# A nanobody against the helices of FliT

The target is the flagellar protein FliT from Selenomonas, or possibly one domain of it. The site is a helical surface where leucines and a phenylalanine lie among polar and charged residues, many of them acidic.

Target sequence: MSAELTKAKANWQLYYTLTQEMLKFIDRDDVDEFLELEQQRSELVERMKALPETEDYRKTAECQELVQKIKPLDMQVVYKAKAWLNRSRQQNATVHAYDIQGVNKLGNIFNKKY

Starting nanobody: QVQLVESGGGSVQAGGSLRLSCVASGDISDIKPVGWFRQAPGKEREGVAALQIESGSPYYADSVKGRFTVSLDNAKNTVYLQMNSLKPEDTALYYCAAATSPFLSLRRYDRAKYWGQGTQVTVSA

The two are predicted to dock like this:
Amino acid sequence: MSAELTKAKANWQLYYTLTQEMLKFIDRDDVDEFLELEQQRSELVERMKALPETEDYRKTAECQELVQKIKPLDMQVVYKAKAWLNRSRQQNATVHAYDIQGVNKLGNIFNKKY
Amino acid sequence: QVQLVESGGGSVQAGGSLRLSCVASGDISDIKPVGWFRQAPGKEREGVAALQIESGSPYYADSVKGRFTVSLDNAKNTVYLQMNSLKPEDTALYYCAAATSPFLSLRRYDRAKYWGQGTQVTVSA
Repeated sequence: MSAELTKAKANWQLYYTLTQEMLKFIDRDDVDEFLELEQQRSELVERMKALPETEDYRKTAECQELVQKIKPLDMQVVYKAKAWLNRSRQQNATVHAYDIQGVNKLGNIFNKKY
Repeated sequence: QVQLVESGGGSVQAGGSLRLSCVASGDISDIKPVGWFRQAPGKEREGVAALQIESGSPYYADSVKGRFTVSLDNAKNTVYLQMNSLKPEDTALYYCAAATSPFLSLRRYDRAKYWGQGTQVTVSA
């Protein structure tokens, strides 16, 4: 496996790990850590988009399995974050404009069927 | 146990550059993120930059984005912080930190398991 493809694999695995951690923190109402991780994950996504091998690894059977694990977690993150935002809007007017899109930022890279 | 040893601190005028080094030794196989924190007099310790070792993915505090670069030399077990365009506000004791958990928080320092003793950076107006 090339160095670039190895990096792409590590990036996909890190995305999965960060998403798992985000769920733990939103479940505990630790919003500051959740937002920290969302920022880290968003920056990771930009690096993934900039690496052509991200899509090459996405096509592998290994990554296809990983994405099947990521999808339900990402849906839970989005659902729980929206629920938190709704409670916060009623209690705190300073919480606004937060974008909770998850893997949608990867667009075709994540959603494309191979 | 893990030991982290920082070096490269010093005094520089505003606009200058410094490069910090952190050499890791000991049982480092379980370390996942590594990064840099700083503490100015009278302030809480804050995260500056960190890097995921496996992916090489860096992340930065907003206050240093575009000026600081974190990098890793796996062969030397050394993490670097290249600090450019330094400002007096960057004056602080800089610490290397590492964790066995999946990430370091730049907003909280209680995620770090191992700390160096720090290296002083002083930026004159």

Numbering runs sequentially along each chain, without antibody-specific conventions. All structures and binding outcomes here are computer predictions, not measurements. Each trial makes one or more swaps in the reference, the best binder so far, and is judged against it.

## CDR2 and the far end of CDR3

Trial 1. Swap in S57D and the nanobody ends up a much weaker predicted binder. Its CDR2 serine hydrogen bonds to target N11, but with aspartate the model finds no dependable placement. A charge may be costly beside target L14 and L44, even with target R47 nearby.

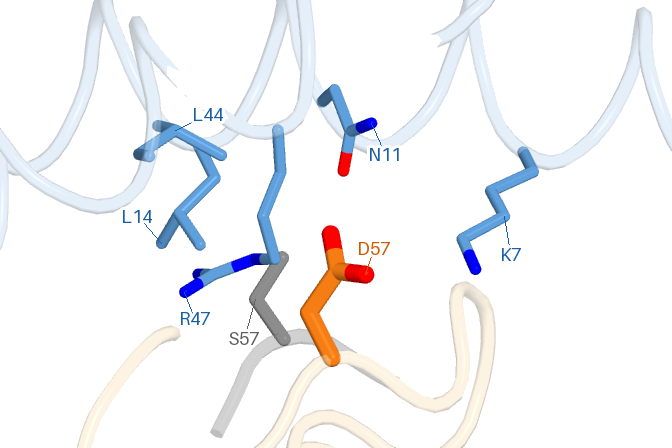
S57D near target N11, L14, L44 and R47, with the old side chain gray, the new one orange and target residues blue. These views use one predicted model apiece and draw its polar contacts as dashes; the text follows the consensus of the predictions, so the two can differ.

Trial 2. Taken together, E54K and S57A appear binding-neutral in the prediction. Binder position 54 trades packing on target A10 for a hydrogen bond to Q13. The alanine gives up the bond to target N11 and only grazes L14, L44 and R47. That bond seems dispensable, unless the lysine compensates. The reference stays.

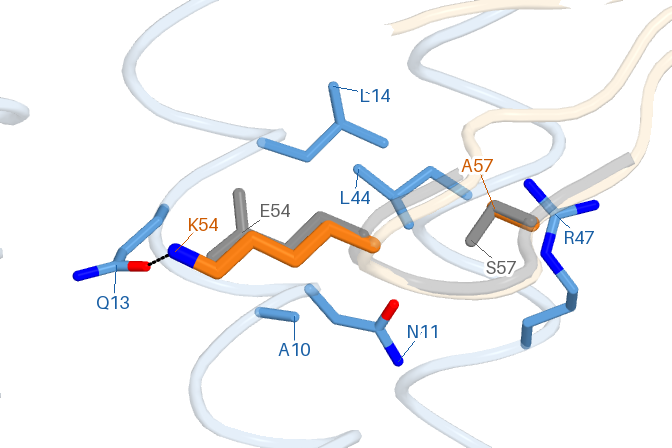
S57A and E54K near target A10, N11, Q13 and L14.

Trial 3. With S55V and R107N installed, the binder is predicted to be far inferior, and its position is uncertain. Binder S55 normally rests on target A10, while R107 in CDR3 bonds to the target's D32 backbone, packs on L35 and forms a salt bridge with E36. Asparagine lacks that reach and charge, though either swap could be responsible.

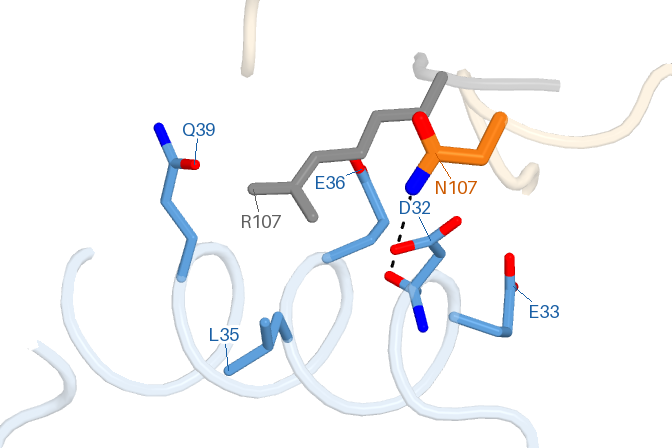
R107N near target D32, E33, L35 and E36.

Trial 4. The binder bearing Y59H and R111G is expected to stick less well than the reference. Histidine keeps the tyrosine's packing on target Q40, extends it to Q39 and E43, and hydrogen bonds to E36 and E43. Glycine, however, abandons target F25, and binder S57 and R107 each lose a hydrogen bond. New polar contacts evidently need not bring a net gain.

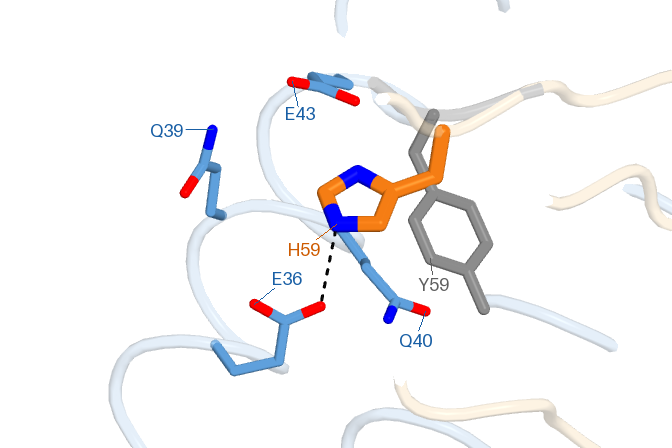
Y59H near target E36, Q39, Q40 and E43.

## Around the target's Q40

Trial 5. L104A probably leaves the binder holding the target far less tightly, with no convincing complex modelled. Binder L104 hydrogen bonds to target Q40 through its backbone, which alanine shares, so the contacts do not explain the loss. Perhaps the larger side chain supports the shape of CDR3.

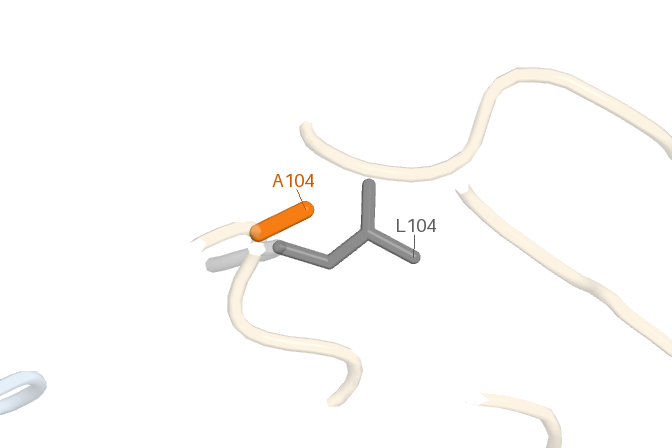
L104A, with no target residue close enough to draw.

Trial 6. Swap in Q52Y and A112I and the predicted binding becomes much stronger. Tyrosine keeps the glutamine's packing on target L14 and adds a hydrogen bond to Q40, a natural job for a ring tipped with a hydroxyl. Binder R107 also shifts from target L35 toward D32. Position 112 makes no lasting target contact before or after, so tyrosine is the likelier cause, but the swaps are not separated. Both enter the reference.

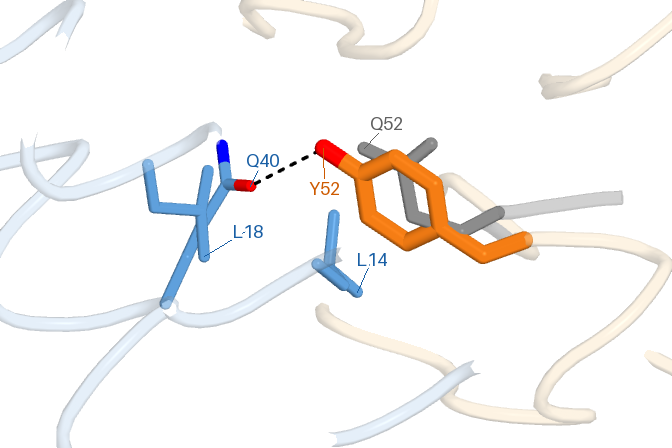
Q52Y near target L14, L18 and Q40.

Trial 7. Taken on its own, L106Q appears to disfavor binding strongly in the model. Both residues make the same backbone hydrogen bond to target E36, so the contacts offer no explanation. Leucine's nonpolar bulk may help organize the loop.

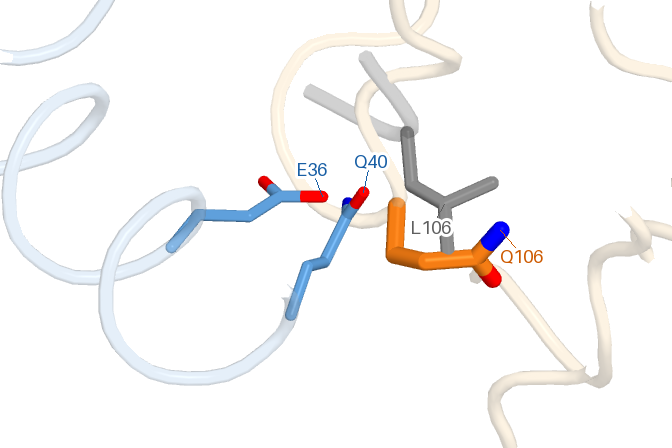
L106Q near target E36 and Q40.

## Beside the target's F25 and L14

Trial 8. With S55V and F103Y installed, the binder is computed to be far inferior. Valine touches target A10 and L14, where serine touches A10 and N11. Tyrosine packs on target E21, F25 and L37 just as phenylalanine does. Binder P58 loses target R47, and binder R111 nears the like-charged target R28. The added hydroxyl may be unwelcome in this partly oily patch, but its effect is not isolated.

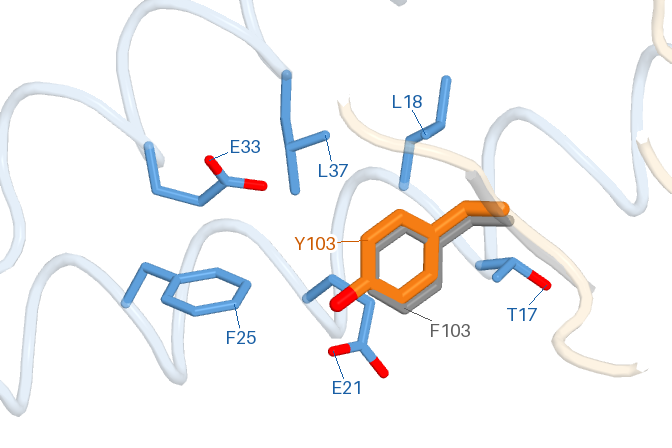
F103Y near target E21, F25 and L37.

Trial 9. The binder bearing S57L is predicted to stick better than the reference. Serine's hydrogen bonds to target N11 and R47 give way to packing on L14, E43, L44 and R47, and binder Y52 now also packs on target Q40. This suggests a hydrophobic hollow that aspartate suits poorly, alanine hardly reaches and leucine fills. S57L joins the reference.

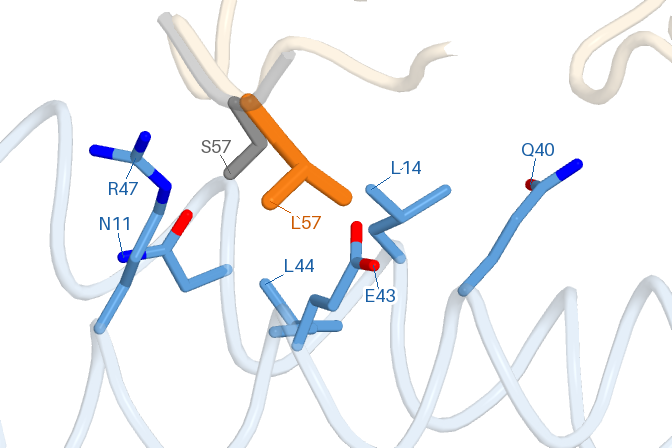
S57L near target L14, E43, L44 and R47.

Trial 10. S55V probably leaves the binder gripping less tightly. Valine spreads from target A10 to N11 and L14, and its backbone bonds to R47, yet binder Y59 loses its packing on target E43. A branched side chain may nudge CDR2 out of place, which could also contribute to the losses in trials 3 and 8.

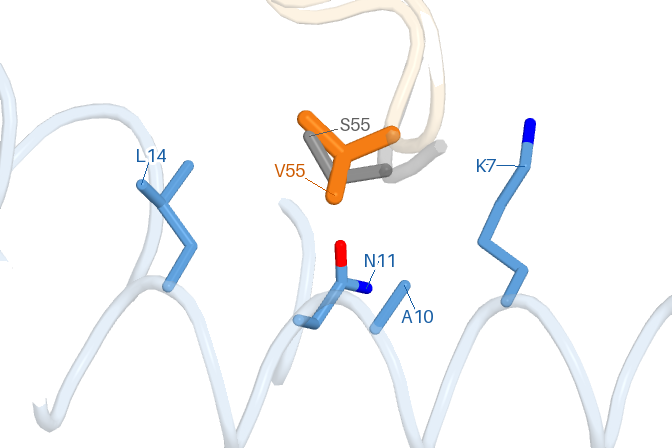
S55V near target A10, N11 and L14.

## The acidic helix and the loops facing it

Trial 11. Swap in S105N and the nanobody ends up a weaker binder, by prediction. Serine hydrogen bonds to target E33 and E36, whereas asparagine packs on both but bonds only to E33. Binder Y59 and R107 also lose packing on target E43 and E36, respectively. The amide seems to cost a bond without offering much nonpolar surface in return.

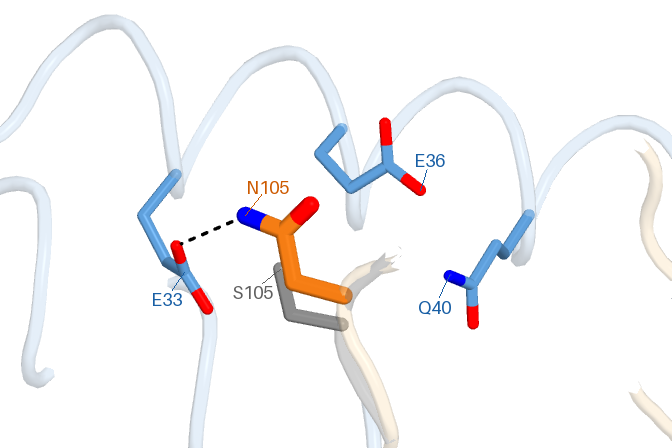
S105N near target E33, E36 and Q40.

Trial 12. Taken together, Y52S and L104E appear to disfavor predicted binding severely, and no reliable arrangement emerges. Serine removes the ring spanning target L14 and Q40. Glutamate replaces the leucine whose backbone bonds to Q40, bringing negative charge toward an acidic helix. Either could be enough.

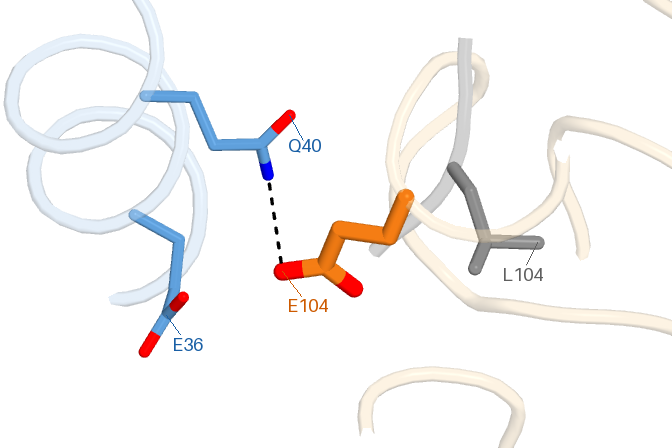
L104E near target E36 and Q40.

Trial 13. With L106K installed, the binder is expected to prove inferior. Lysine retains the backbone bond to target E36 and adds packing there, but forms no salt bridge. Binder Y59 loses target Q39 and E43, and binder R107 stops packing on E36. Together with the glutamine result, this suggests that position 106 prefers a nonpolar side chain despite its acidic neighbor.

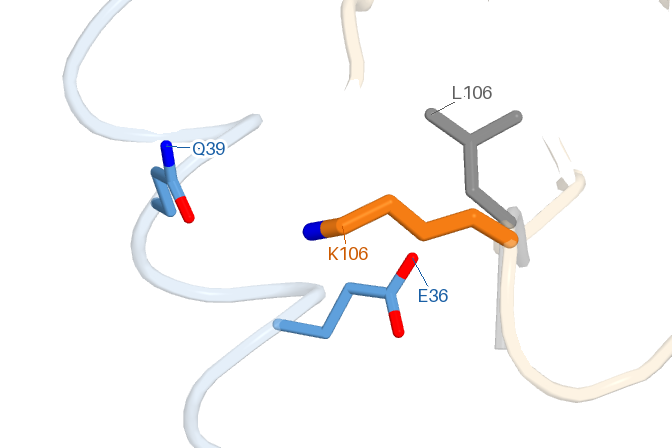
L106K near target E36 and Q39.

Trial 14. The binder bearing Y52A and Y59R sticks far worse in the prediction, which cannot place it with confidence. Two rings go at once: Y52 from target L14 and Q40, and Y59 from target E36, Q39, Q40 and E43. Their shares of the loss cannot be told apart.

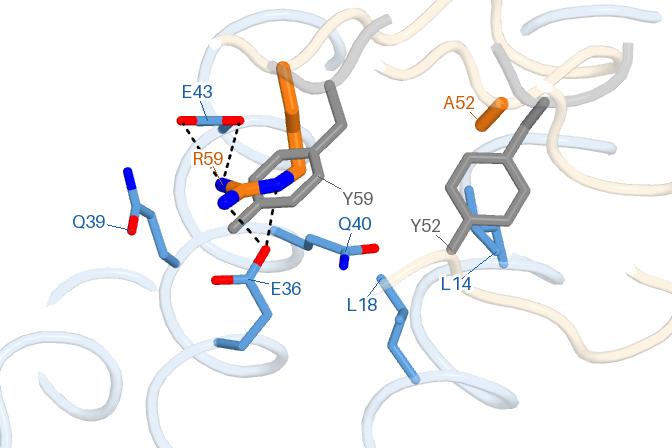
Y59R and Y52A near target L14, E36, Q39, Q40 and E43.

Trial 15. S55G with Y59R probably leaves the binder attached far less tightly, again in no trustworthy position. Binder Y52 remains this time, but glycine removes the side chain resting on target A10 and may loosen CDR2. Arginine's charge looks apt for target E36 and E43, yet it may be a poor substitute for a flat ring. It is never tested alone.

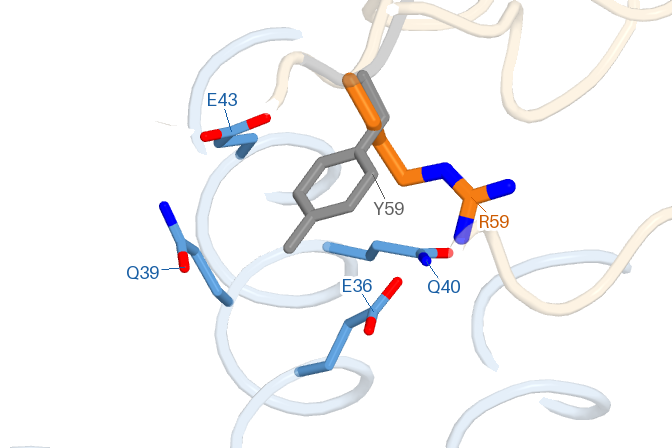
Y59R, laid onto the reference's pose, near target E36, Q39, Q40 and E43.

Trial 16. Swap in L104M and S105I and the nanobody ends up a stronger predicted binder. Methionine preserves the backbone bond to target Q40. Isoleucine trades serine's hydrogen bonds for packing on target F25, E33, E36 and L37, while binder F103 lets go of L37 and binder R111 nears target R28. Reaching the hydrophobic residues beside the glutamates plausibly outweighs the lost bonds, though methionine may contribute. Both swaps are kept.

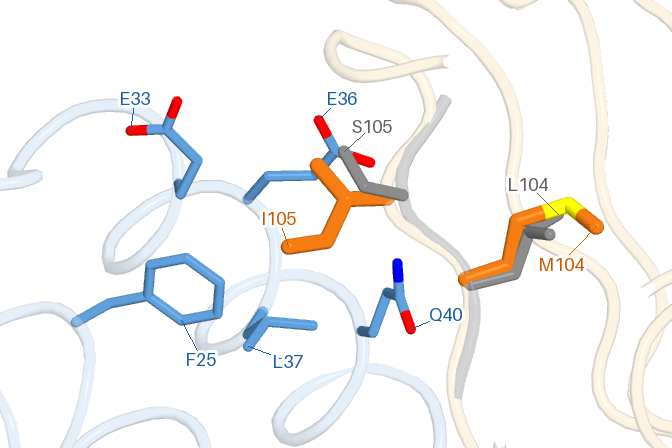
S105I and L104M near target F25, E33, E36, L37 and Q40.

## The whole interface

The best design carries Q52Y, S57L, L104M, S105I and A112I. It is predicted to bind far better than the starting nanobody, through a confidently modelled interface.

Final nanobody: QVQLVESGGGSVQAGGSLRLSCVASGDISDIKPVGWFRQAPGKEREGVAALYIESGLPYYADSVKGRFTVSLDNAKNTVYLQMNSLKPEDTALYYCAAATSPFMILRRYDRIKYWGQGTQVTVSA

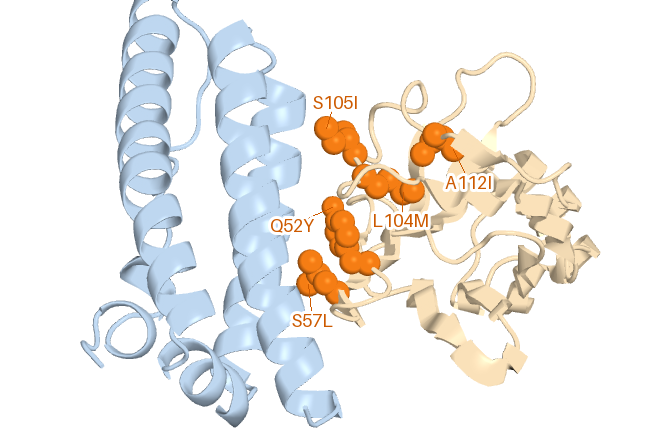
The final complex, with the target pale blue, the binder pale orange and side chains that differ from the start as orange spheres.

The predictions favor covering the target's hydrophobic patches while keeping polar anchors around them. In CDR2, that means leucine at 57 against target L14 and L44, tyrosine at 52 linking target L14 to Q40, tyrosine at 59 along the acidic helix, and a small serine at 55. In CDR3, it means phenylalanine at 103 and isoleucine at 105 over target F25, plus sizable nonpolar residues at 104 and 106, whose backbones bond to target Q40 and E36. Binder K65, R107 and R108 supply salt bridges to target E43, D32 and E33, respectively. Of these preferences, those at 52, 59 and 103, and isoleucine at 105, rest on paired swaps.

The predictions argue against aspartate at binder position 57, valine at 55, alanine at 104, asparagine at 105, and glutamine or lysine at 106. Although the site is rich in acids, no variant that adds positive charge improves predicted binding.